Shaping a nanobody against an Actinomycetota methyltransferase domain

The starting design is a 126-residue nanobody directed at a methyltransferase domain-containing protein from Actinomycetota.

Starting nanobody: QVQLQESGGGLVQAGGSLRLSCAASGNTFNIDLMGWYRQAPGKERELVASIGSTGSTHYADSVKGRFTISRDNAKNTVYLQMNSLKPEDTAVYYCAADTDDDPYGSMRPDGGYPYWGQGTQVTVSS

Target: METDHTAVERRLLDEALRPGTIALDAGCGRTTRLRNYRDRIVRLVGIDADEEAGRANPYLDEFLPTDLDDPLPFEDASFDLVYANFVLEHLAHPDRAFTEWRRVLRPGGSLLLLTSNRASPLMAAADRLPERLRLSIKRRGAGAAERDVYPTRYLANTPRRLAQMAVAAGFEPISVECVGTLHRYGARVPGAARVLRTVERLLPVDRRSTIVAAYR

Predicted starting complex, target first:
Amino acid sequence: METDHTAVERRLLDEALRPGTIALDAGCGRTTRLRNYRDRIVRLVGIDADEEAGRANPYLDEFLPTDLDDPLPFEDASFDLVYANFVLEHLAHPDRAFTEWRRVLRPGGSLLLLTSNRASPLMAAADRLPERLRLSIKRRGAGAAERDVYPTRYLANTPRRLAQMAVAAGFEPISVECVGTLHRYGARVPGAARVLRTVERLLPVDRRSTIVAAYR
Amino acid sequence: QVQLQESGGGLVQAGGSLRLSCAASGNTFNIDLMGWYRQAPGKERELVASIGSTGSTHYADSVKGRFTISRDNAKNTVYLQMNSLKPEDTAVYYCAADTDDDPYGSMRPDGGYPYWGQGTQVTVSS
Repeated sequence: METDHTAVERRLLDEALRPGTIALDAGCGRTTRLRNYRDRIVRLVGIDADEEAGRANPYLDEFLPTDLDDPLPFEDASFDLVYANFVLEHLAHPDRAFTEWRRVLRPGGSLLLLTSNRASPLMAAADRLPERLRLSIKRRGAGAAERDVYPTRYLANTPRRLAQMAVAAGFEPISVECVGTLHRYGARVPGAARVLRTVERLLPVDRRSTIVAAYR
Repeated sequence: QVQLQESGGGLVQAGGSLRLSCAASGNTFNIDLMGWYRQAPGKERELVASIGSTGSTHYADSVKGRFTISRDNAKNTVYLQMNSLKPEDTAVYYCAADTDDDPYGSMRPDGGYPYWGQGTQVTVSS
């Protein structure tokens, strides 16, 4: 019924969301998965370098155009939750991003992120394809938006590297789980999503394509 | 693989009420979020209201207090009760549904909704 990444995300958000939660969606884009929890969030602030996308996001109470590789335009301890959905793999300075996320979080506040797992063998195989072909597969199979085809840097994108950066920034892990999400590339092809889901579920857990992590 | 069918649109006098329904059929087991968008002539499509599978709701500021979204998970049907209608509410109303298959969602041109209905006209006369 519910996908693995949604189940993990729900469990972690159920623990992180408190009455009065003020949340930051770092790299919010045109919409947000926090929309499913919107009535549990008193104020939702979004930041993204893409000003057009962020201003079009109907779920935000406030949007500020911001480059996530830069210092964030917020005071220390402004948020109870920072949410970063598939942003980390695009940053030139993910270590600085973790430091800034710690800074803007209140004591006891949580960081929740979803990001690509470079330890995934299916991700590694896909990277050997020419970029034009790789983007064509994403668009045809998943109907991917232009943001999904932006260059990635993958500077922090294994569970080990995440843990190193998070601890260096002063975070403690609540949960670090890997789940399969490659089935999304077969969503528009009959049967392909099921095959991709099955193949990923046969991988060791730490080799599945997406990291879902919470830190405090 | 999901089909959405709206009903309940029509012509109504200002101050009146309408109730829109949207039934989802097909492969509906992963539907997580449903919502209503509207598009007035010459304007961009805008979110009106959304409701998650757990009942969490969100409303555009322009409809808060007047519109109520609700959901019957057993029937895969979402409802929009529209009260105190104004001429400015005149638009084609579209049902939208998202599954939880795509963790990216946020970059889709359609606001992250892969499934849309055909629309139902709501006209509010002064």

Numbering runs sequentially along each chain, and residues belong to the binder unless marked as the target's. CDR1 meets target M1, R35 and N36, while CDR2 and framework L47 lie along target N36–D39, P58 and Y59. In CDR3, D98 pairs with target R35, D100 touches the target's N-terminal segment, and P103 and Y104 rest against target F86 and R184. All structures and binding outcomes here are computed, with no measurements behind them.

1. What does L33→I do in CDR1? Prediction: The mutant is expected to be a stronger binder and becomes the running best. Both side chains rest against target R35. Nearby, S53 and T54 gain hydrogen bonds to target N36, although D100 loses its backbone bond to target T3. Isoleucine branches closer to the backbone, which may help settle the neighbouring CDR2.

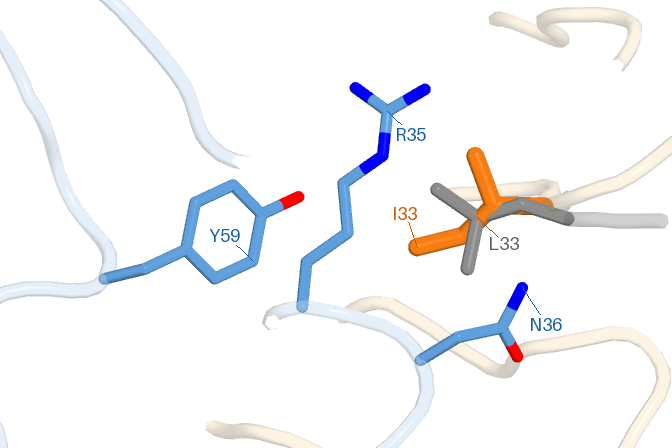
L33→I beside target R35, N36 and Y59, with the old side chain gray, the new one orange and target residues blue. The close-ups each come from a single predicted structure, whose polar contacts are dashed; the text goes by what most predictions agree on, which may be fewer bonds.

2. What follows from D100→S and P103→S in CDR3? Prediction: Binding is predicted to be weaker. D100 hydrogen-bonds to target T3, H5 and T6, whereas S100 merely leans on that threonine. P103 nestles among target H5, F86, T181 and R184, whereas S103 only grazes the arginine. The pose shifts, and either change could be responsible.

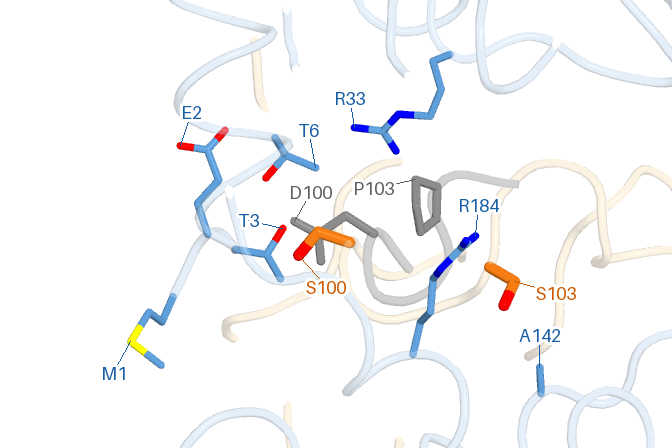
D100→S and P103→S, shown with target T3, T6 and R184.

3. How does P103→E fare alone? Prediction: This mutant is expected to be a much weaker binder. Glutamate hydrogen-bonds to target H5 but gives up proline's packing and its backbone bond to target N85. The binder shifts, drawing L47 off target P58 and Y59. A compact, rigid ring probably suits this site better than a flexible polar chain.

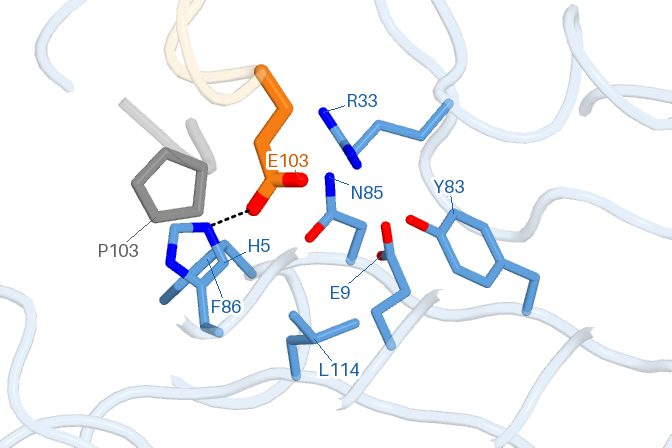
P103→E with target H5, N85 and F86.

4. What if F29→Q in CDR1 accompanies S56→L in CDR2? Prediction: Predicted binding is much weaker. The model finds no reliable placement, so new contacts cannot be read. In the running best, F29 bonds to target M1 through its backbone, and S56 hydrogen-bonds to target N36, R38 and D39. Leucine lacks the hydroxyl for that network, a plausible cost, though neither change is tested alone.

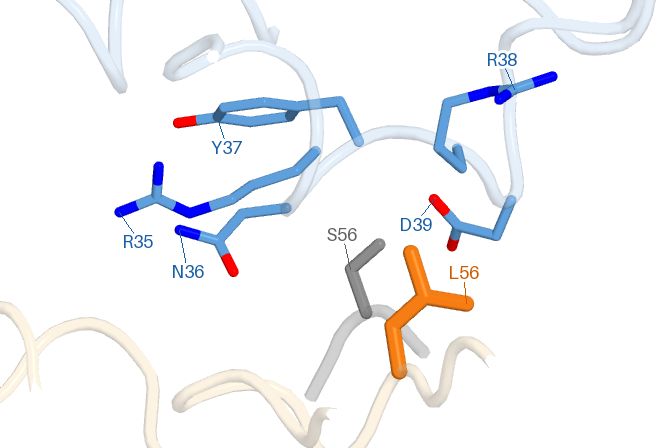
S56→L with the target stretch from R35 to D39.

5. What comes of S50→R in CDR2 with Y113→H in CDR3? Prediction: A weaker binder is expected. S50 hardly reaches target Y59; R50 lies against it and bonds to the backbone of target P58, but brings positive charge near target R38. H113 loses tyrosine's hydrogen bond to target Y59, and the pose moves. Repulsion, the lost bond or both may be to blame.

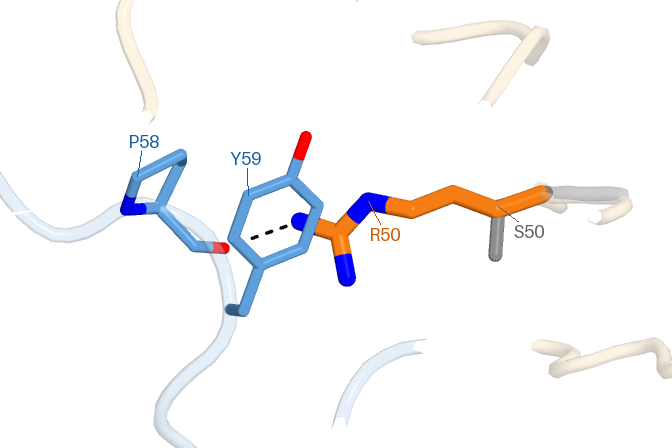
S50→R near target P58 and Y59, with the old binder laid onto the new pose.

6. How do S56→K and P103→T work together? Prediction: The pair makes predicted binding much weaker. No dependable pose emerges to explain it. Lysine replaces a small hydrogen-bonding residue at target N36–D39, and threonine removes the ring seated against target H5 and F86, so two separate patches may be disturbed.

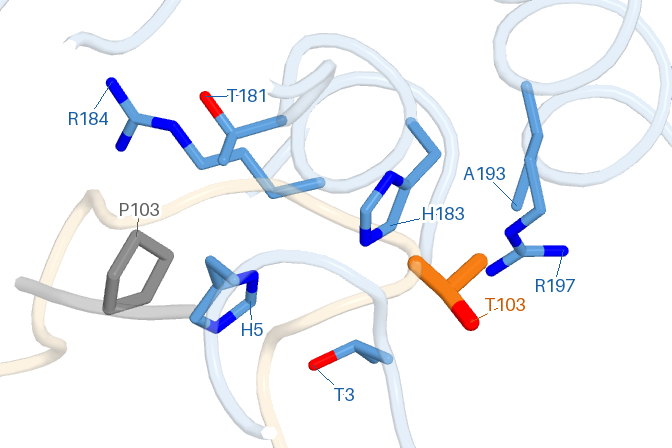
P103→T near target H5, T181 and R184, with the mutant laid onto the earlier design's pose.

7. What is the effect of D100→E? Prediction: Predicted binding is weaker. Glutamate keeps the charge and still touches target T6, but loses aspartate's hydrogen bonds. As the pose shifts, P103 parts from target H5, N85 and F86. The longer side chain may fit poorly here and displace the loop.

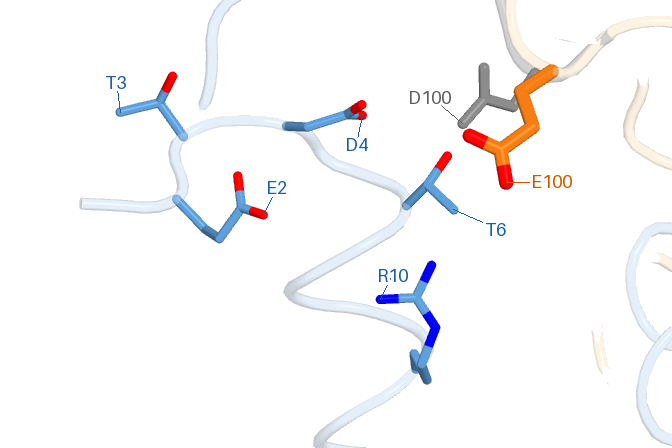
D100→E with target E2, T3, T6 and R10.

8. And what about D100→G? Prediction: This mutant is expected to be a stronger binder, and it becomes the running best. Glycine gives up the contacts with target T3 and T6 but keeps the backbone bond to target H5. G111 and G112 gain backbone bonds to target T31 and R35, respectively, and N30 meets target M1. Removing the side chain may let the rest of CDR3 settle more closely.

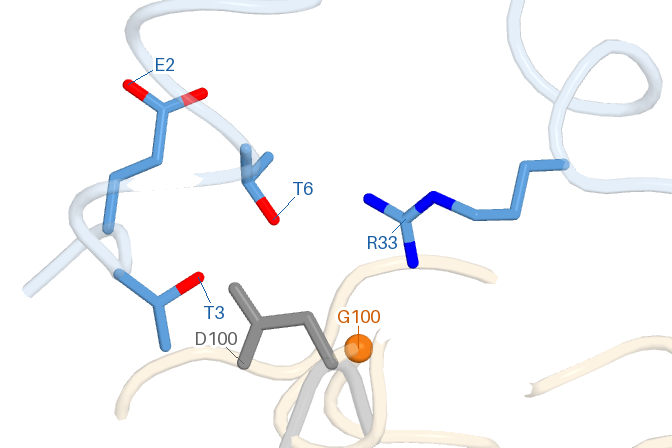
D100→G with target E2, T3, T6 and R33.

9. What happens with D32→E in CDR1 and D98→Y in CDR3? Prediction: A much weaker binder is expected. Position 32 trades its hydrogen bonds with target N36 for a salt bridge to target R33. Y98 only brushes target R35, with which D98 forms a salt bridge. Losing that charge pair is a likely cost, although the two effects cannot be separated.

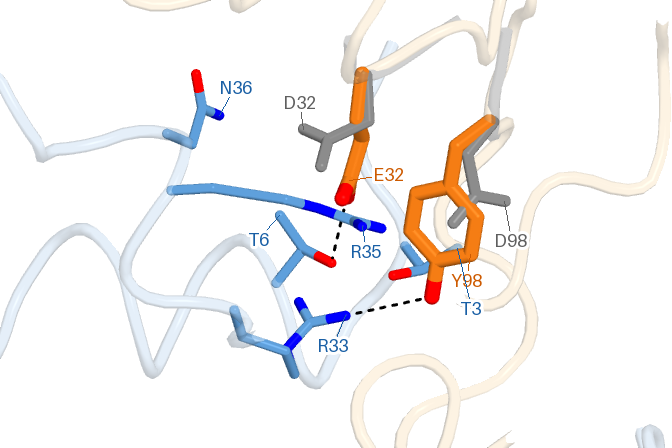
D32→E and D98→Y with target R33, R35 and N36.

10. How does CDR3 respond to Y104→F and G105→R? Prediction: Binding is predicted to be much weaker. In the running best, Y104 lies against target F86 and R184 and hydrogen-bonds to the latter, while G105 skims target T31. The mutant cannot be placed reliably, so the missing hydroxyl and the added bulk and positive charge remain only possible causes.

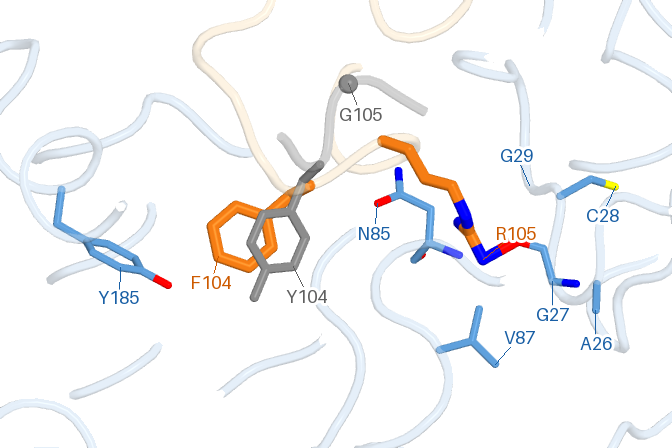
Y104→F and G105→R with target G27, C28, N85 and Y185.

11. What does Y113→I do by itself? Prediction: The mutant is expected to be a weaker binder. Tyrosine rests on target R35 and hydrogen-bonds to target Y59, while isoleucine scarcely reaches the arginine. Despite new contacts elsewhere, G111 and G112 lose their bonds to target T31 and R35. Together with the histidine mutant, this suggests that tyrosine's reach and hydroxyl are useful.

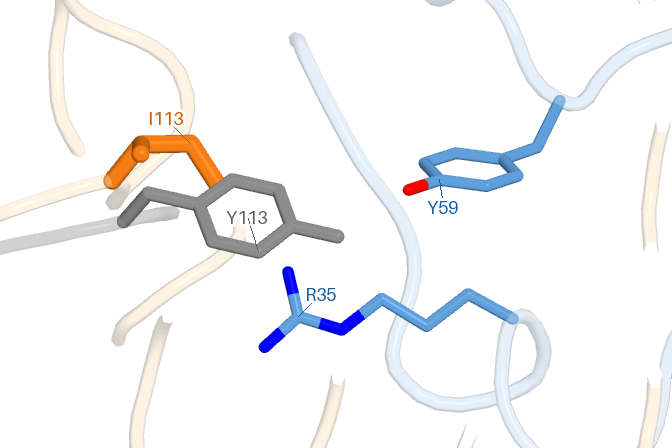
Y113→I with target R35 and Y59.

12. Where do G100→P and Y104→F lead? Prediction: Predicted binding is much weaker. P100 keeps the bond to target H5 and touches target T6. F104 leaves target F86 and R184 for target K138, G141, A142 and Y185, and P103 comes off target H5. Proline may restrict the loop, or phenylalanine may drift without a polar tip; neither is tested alone.

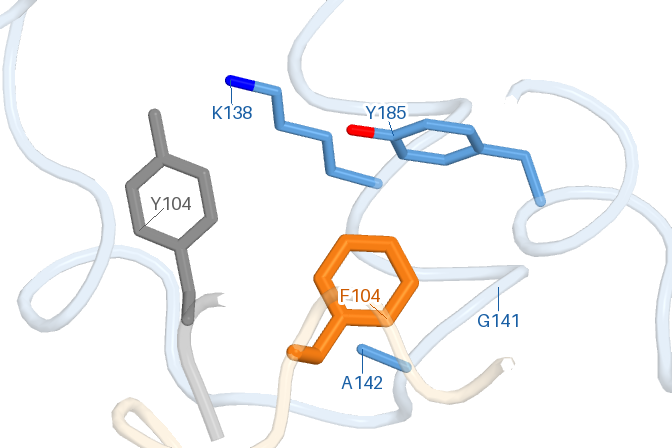
Y104→F near target K138, G141, A142 and Y185, with the old binder laid onto the new pose.

13. What results from Y104→E with M107→S in CDR3? Prediction: Predicted binding is stronger, and both changes enter the running best. E104 retains the packing against target F86 and R184 and forms a salt bridge with that arginine, despite lying near acidic target E89. M107 only skirts target F86, E146 and D148, and S107 has no lasting contact in this model. The salt bridge may explain the gain, but serine could contribute.

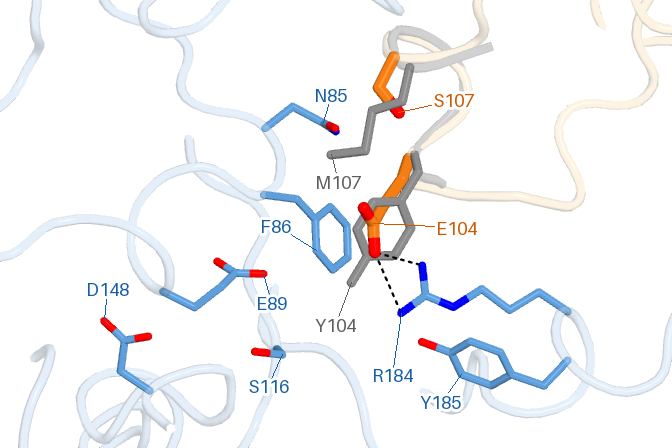
Y104→E and M107→S with target F86, E89, D148 and R184.

14. How does E104→I compare? Prediction: A weaker binder is expected. Isoleucine sits against target F86 and R147 and makes a backbone bond to target N85, but the salt bridge to target R184 is gone. That attraction seems to outweigh any repulsion between glutamate and target E89.

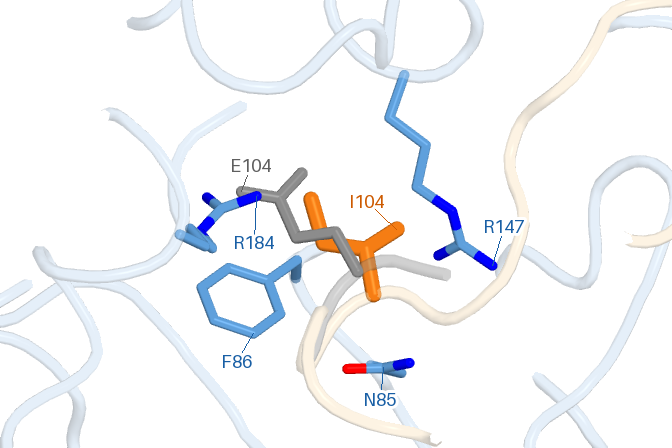
E104→I with target N85, F86, R147 and R184.

15. What do N30→W in CDR1 and P109→N in CDR3 bring? Prediction: The mutant is expected to be a stronger binder and takes over as the running best. N30 makes only glancing contact with target M1, whereas W30 covers target M1 and E2. P109 hardly meets target R30, whereas N109 contacts and hydrogen-bonds to target R30 and E146. The latter bond joins the two backbones, and may draw on the amide hydrogen that proline lacks. Either change could supply the gain.

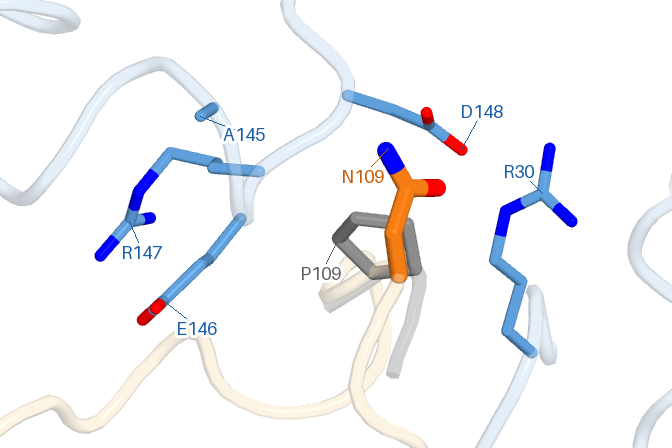
P109→N with target R30, E146 and R147.

The overall best is mutant 15, which carries N30→W, L33→I, D100→G, Y104→E, M107→S and P109→N. Its interface is modelled with confidence, and it is expected to be a much stronger binder than the starting design.

Final nanobody: QVQLQESGGGLVQAGGSLRLSCAASGNTFWIDIMGWYRQAPGKERELVASIGSTGSTHYADSVKGRFTISRDNAKNTVYLQMNSLKPEDTAVYYCAADTGDDPEGSSRNDGGYPYWGQGTQVTVSS

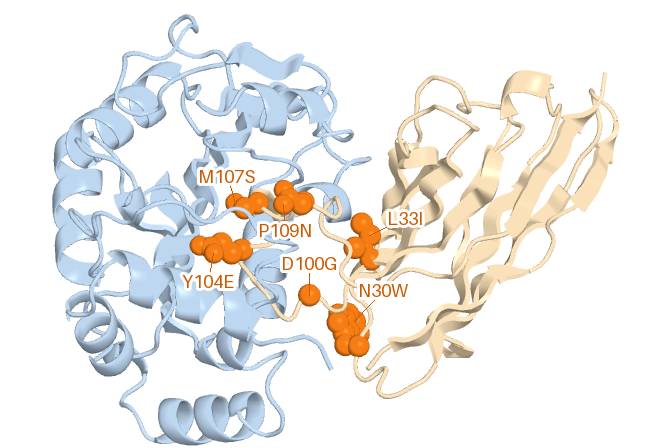
The whole final complex, with the target pale blue, the binder pale orange and side chains that differ from the start as orange spheres.

The predictions favor acidic side chains that meet this target's arginines: D98 at target R35, and D102 and E104 at target R147 and R184. They also favor compact P103 against target H5 and F86, I33 against target R35, glycine at 100, and Y113 reaching target Y59. Small, polar S56 supplies hydrogen bonds at target N36–D39, with L47 and H58 covering target P58 and Y59. Broad W30 and hydrogen-bonding N109 extend the interface, though their support, like that for S56 and D98, comes only from paired changes.

The predictions argue against replacing P103, lengthening the acid at 100, or putting isoleucine at 104 or 113. More tentatively, they disfavor bulky residues at 56, phenylalanine at 104, loss of the acid at 98, and arginine at 50 or 105.